A phenylalanine on a strand of the target, the flagellar protein FliL from Methylococcaceae, lay at the centre of the site covered by a 78-residue helical minibinder. All complexes described here were modelled, and the binding outcomes were predicted from them rather than measured.

Target sequence: MRKLLGILTLLLAMSSGTQAAEGKKSGSETEGPQYVKLESVIVNLEGRRHYLRAEIQLLVSDYAVAEKIKTNMPALRHALIMLFSGRNPEQISTAEEREKLRNEAKAEVAKVLEHYKAGKGFEDLFFTDFMVQ

Starting binder sequence: SNFDFDKAVEEIPEEVKNAKDPKKKLIDFFERVIKESGGKGWKADMARSHLRMAKKMDSRAQLVEIAKVFKIAYKATQ

That phenylalanine, F126, was surrounded by binder residues M46, S49 and H50 from helix 3 and A73 from helix 4. The site extended to target P33 and Y35 on one side and to a target helix bearing A95, R98 and E99 on the other. Each variant was compared with the baseline, the best design up to that point, and only improvements were carried forward.

## Variant 1: position 56

Relative to the baseline, K to R at position 56 made the predicted interaction neither stronger nor weaker. The lysine, on helix 3, only grazed target E123, whereas arginine formed a salt bridge with it. The cost of removing water from both charges may have offset their attraction.

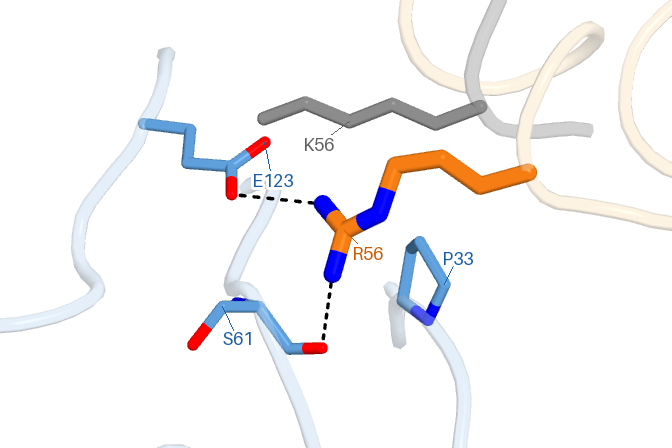
K to R at position 56, with the old side chain in gray, the new in orange and target P33, S61 and E123 in blue. Only one of the repeated predictions is pictured each time, with dashes for its possible hydrogen bonds; only those that persist from model to model count as bonds in the text.

## Variant 2: position 49

With S to H at position 49, predicted binding moved downward. This helix 3 serine had hydrogen-bonded to target D124 and rested against both D124 and F126. The variant could not be placed reliably on the target, so crowding by the larger ring remained only a plausible explanation.

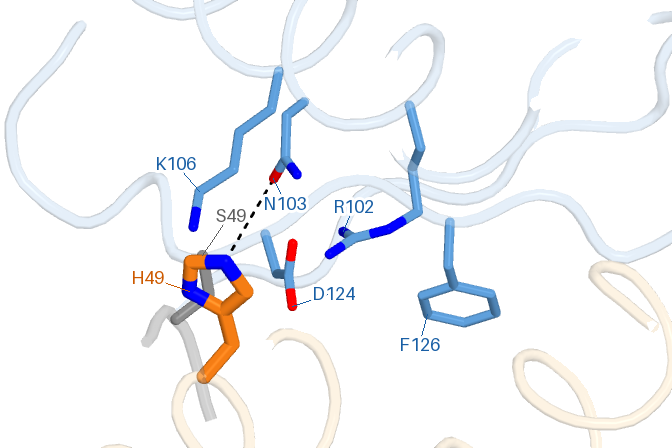
S to H at position 49, shown with target R102, D124 and F126.

## Variant 3: position 66

The computed effect of I to L at position 66 was neutral. Both side chains made only marginal contact with target Y35 from helix 4, although binder S49 lost its packing against F126. Rearranging the branching at constant size apparently mattered little.

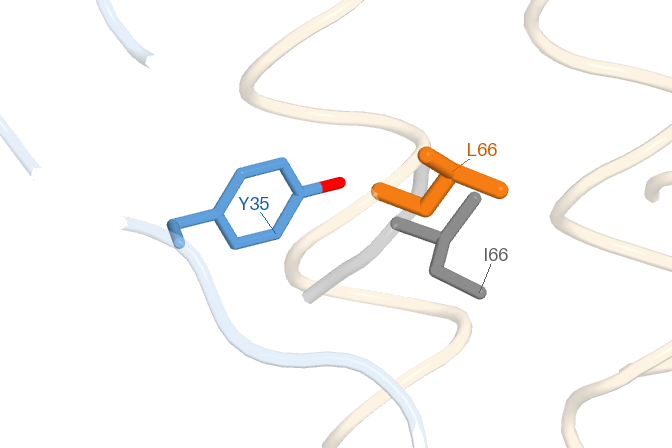
I to L at position 66, shown with target Y35.

## Variant 4: position 50

The variant with H to L at position 50 was expected to bind about as well as the baseline. Leucine, like histidine, lay against target F126. The pose shifted, bringing binder T77 onto target A95 while removing the S49 contact with F126 and the backbone hydrogen bond between binder Q78 and target R98. An aromatic ring thus seemed dispensable here.

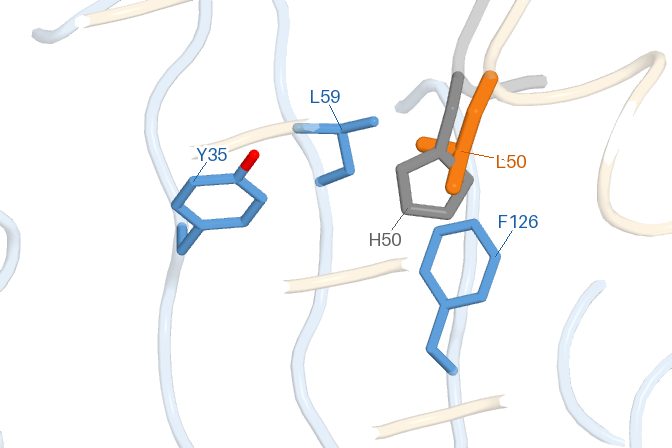
H to L at position 50, shown with target Y35, L59 and F126.

## Variant 5: position 52

Compared with the baseline, R to H at position 52 left the modelled interaction about as strong. Both residues merely brushed target E123 from helix 3, so shortening the side chain probably sacrificed little.

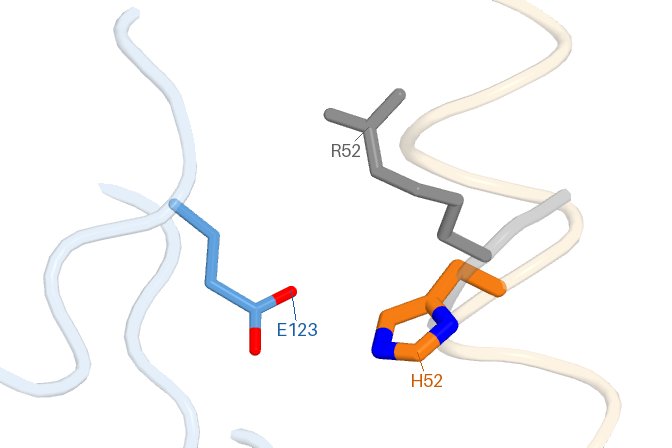
R to H at position 52, shown with target E123.

## Variant 6: position 42

For W to F at position 42, the predicted change in binding was downward. The tryptophan, on helix 3, had covered A95 and E99 of the target helix. No reliable pose emerged with phenylalanine, whose smaller ring may have been unable to span the same surface.

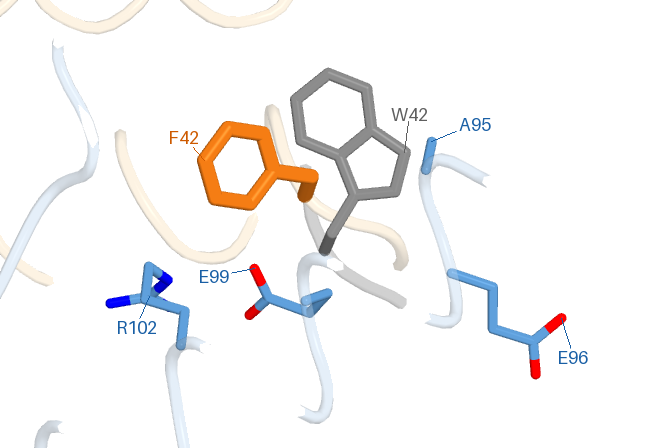
W to F at position 42, shown with target A95, E96, E99 and R102.

## Variant 7: position 62

Q to N at position 62 had a neutral effect on predicted binding. The glutamine, on helix 4, just reached G32 in a target loop, and the shorter asparagine made no persistent contact. So slight a contact had presumably contributed little.

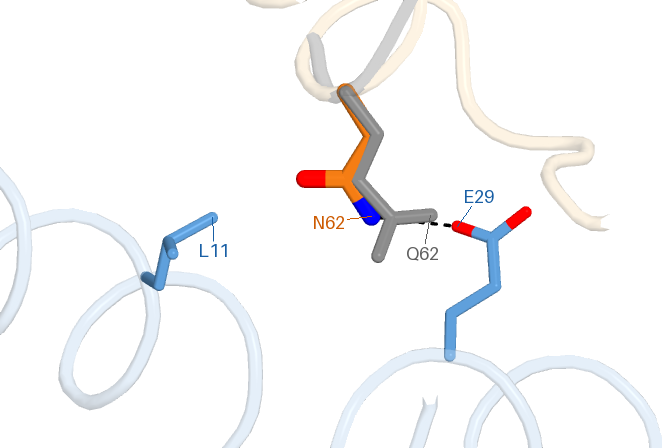
Q to N at position 62, with the old binder superimposed on the new pose and target L11 and E29 drawn.

## Variant 8: position 66

The variant with I to A at position 66 was expected to bind far more tightly, and it became the baseline. Alanine packed against target Y35, which isoleucine had only grazed, while binder S49 lost its contact with F126. Since leucine had lost that same contact without benefit, the likely explanation was size: a methyl group could let helix 4 settle closer to the tyrosine.

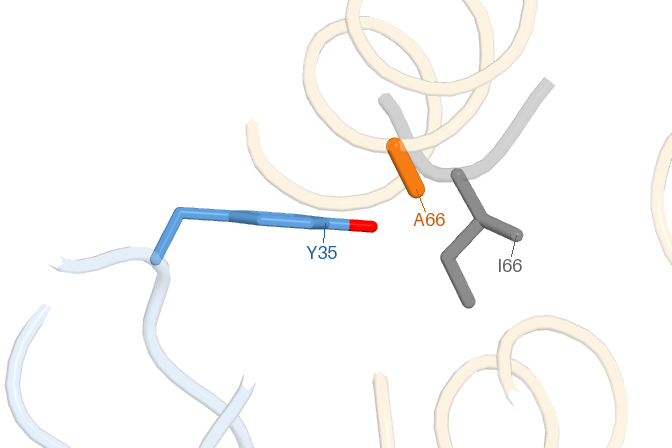
I to A at position 66, shown with target Y35.

## Variant 9: position 65

Relative to the new baseline, E to S at position 65 weakened the predicted interaction. The glutamate, on helix 4, had lain against target Y35, but serine kept no stable contact, probably because it was too short to reach the ring.

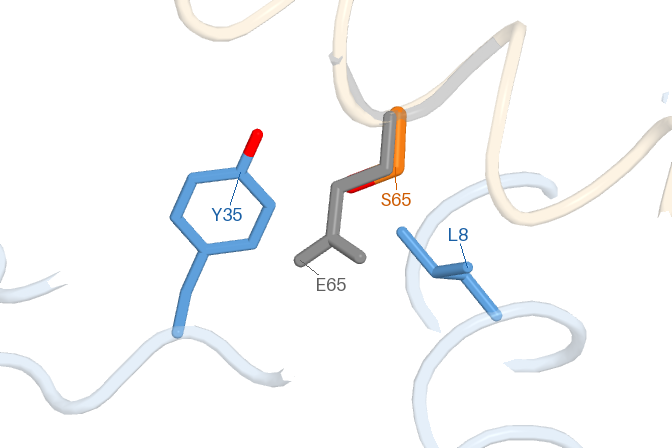
E to S at position 65, with the old binder superimposed on the new pose and target L8 and Y35 drawn.

## Variant 10: position 52

With R to S at position 52, computed binding moved in neither direction. In this baseline the arginine formed a salt bridge with target E123. Serine gave that up, and the backbone hydrogen bond between binder A76 and target R98 also disappeared. As at position 56, pairing with E123 seemed worth little.

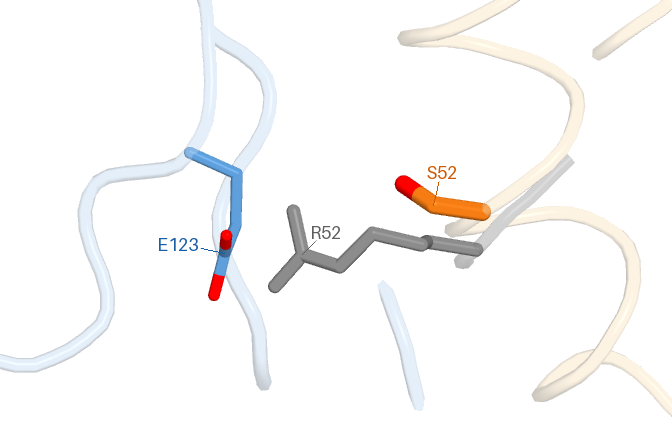
R to S at position 52, shown with target E123.

## Variant 11: position 73

The predicted effect of A to V at position 73 was strongly negative. Valine still touched target F126, but binder M46 lost that ring and A76 lost its backbone hydrogen bond to target R98. Binder W42 gained contact with target E96, and S49 with F126, without compensating. The branched side chain probably wedged apart a closely fitted region.

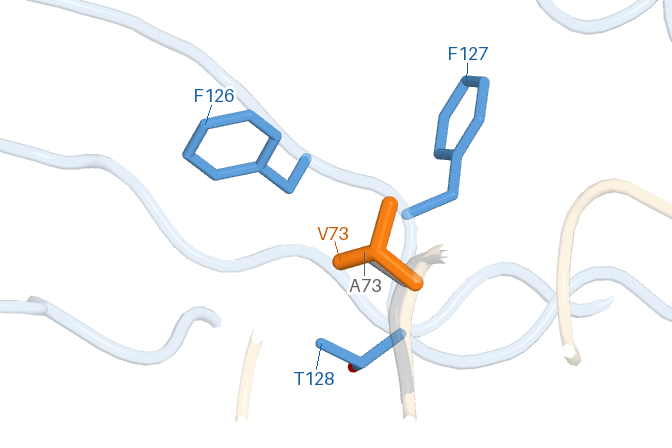
A to V at position 73, shown with target F126, F127 and T128.

## Variant 12: position 56

The variant with K to F at position 56 was expected to bind less tightly than the baseline. Both residues rested on target P33, and binder S49 regained F126, so the contacts did not explain the decline. Given the earlier tolerance of arginine, the position may have preferred a flexible, positively charged side chain.

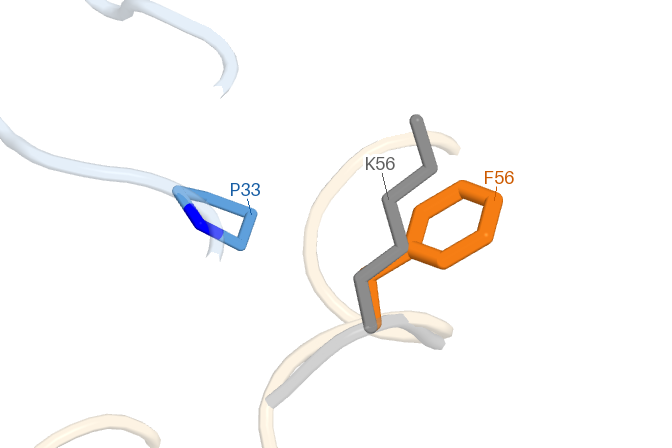
K to F at position 56, shown with target P33.

## Variant 13: position 59

Against the baseline, S to T at position 59 neither strengthened nor weakened the modelled interaction. This binder loop residue had no lasting contact with the target in either form, which presumably left the extra methyl group without influence.

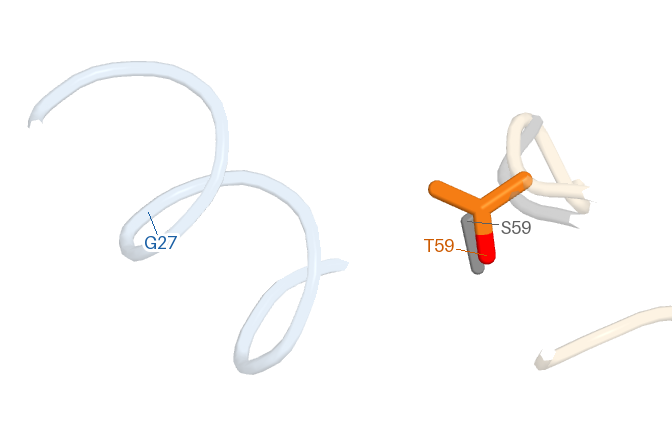
S to T at position 59, shown with target G27.

## Variant 14: position 65

For E to M at position 65, predicted binding fell. Methionine preserved the packing against target Y35, so contact alone did not account for the result. Together with the serine variant, this suggested that the charge or polarity of glutamate mattered, beyond its reach.

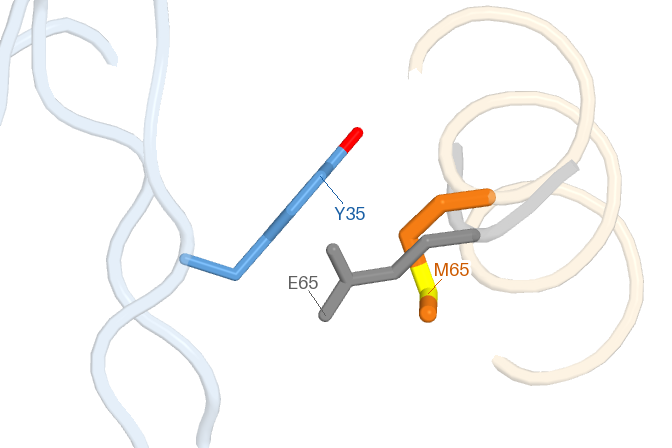
E to M at position 65, shown with target Y35.

## Variant 15: position 72

The effect of I to K at position 72 on computed binding was positive, and the edit joined A66 in the baseline. Both residues lay against target T128 from helix 4, and no new contact explained the gain. Lysine may have kept the packing through its aliphatic stem while better suiting a polar surface near target D129, although no salt bridge appeared.

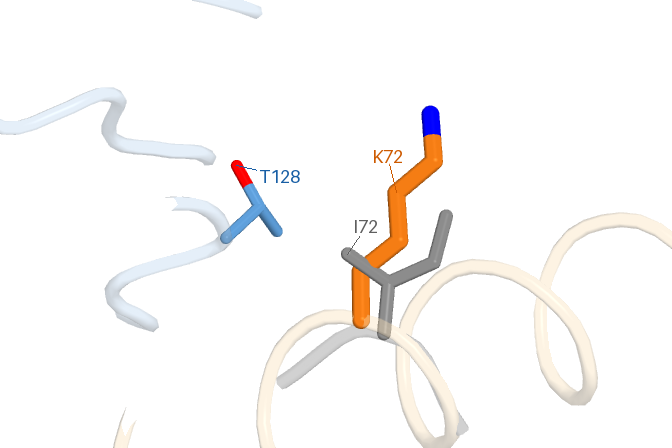
I to K at position 72, shown with target T128.

## Variant 16: position 50

The variant with H to W at position 50 was expected to bind far less tightly than the baseline. Tryptophan reached target Y35 in addition to F126, but binder M46 lost F126 and A66 lost Y35. Elsewhere, binder R52 approached the like charge of target K106, while binder W42 met target E96 and K56 formed a salt bridge with E123. Because leucine had been tolerated, the bulk of the indole was the likely cause.

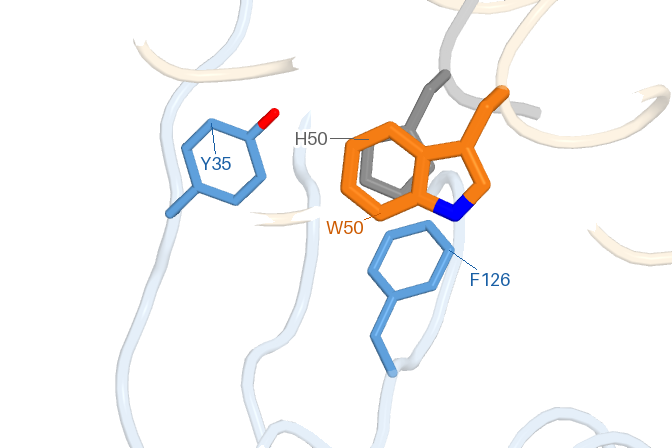
H to W at position 50, shown with target Y35 and F126.

## Variant 17: position 77

Relative to the baseline, T to M at position 77 strengthened the predicted interaction, and the edit was kept. Threonine, at the end of helix 4, had touched target A95, whereas methionine lay against R98 and E99. Its long, flexible side chain plausibly covered the aliphatic portions of those charged residues.

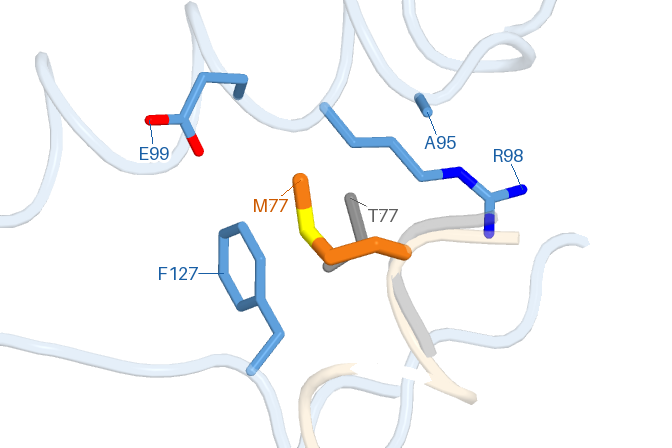
T to M at position 77, shown with target A95, R98, E99 and F127.

## The resulting interface

The best design combined I to A at position 66, I to K at position 72 and T to M at position 77. Its interface was modelled with confidence, and it was predicted to bind far better than the starting design.

Final binder sequence: SNFDFDKAVEEIPEEVKNAKDPKKKLIDFFERVIKESGGKGWKADMARSHLRMAKKMDSRAQLVEAAKVFKKAYKAMQ

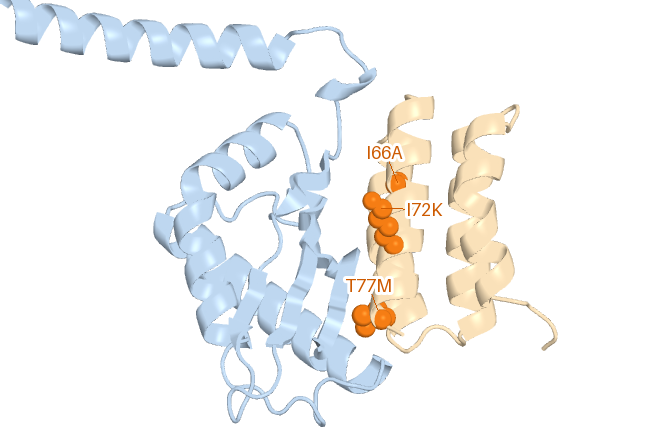
The whole final complex, with the target in pale blue, the binder in pale orange and the side chains that differ from the start as orange spheres.

Overall, the predictions favored a close fit around target F126 and Y35. At F126 this meant alanine at binder position 73 and a medium-sized residue, histidine or leucine, at 50, with M46 left in contact. At Y35 it meant alanine at 66 and glutamate at 65. Serine at binder position 49 suited target D124, and lysine was preferred to isoleucine at 72, beside target T128. Larger side chains were favored against the target helix, namely tryptophan at binder position 42 and methionine at 77.

Binder positions 52, 59 and 62 tolerated the edits tried, and salt bridges to target E123 brought no evident advantage. The predictions disfavored introducing a ring at 49 or 56 and, most of all, adding bulk at 50 or 73, where the larger residues kept their own contact with F126 while M46 lost its place against it.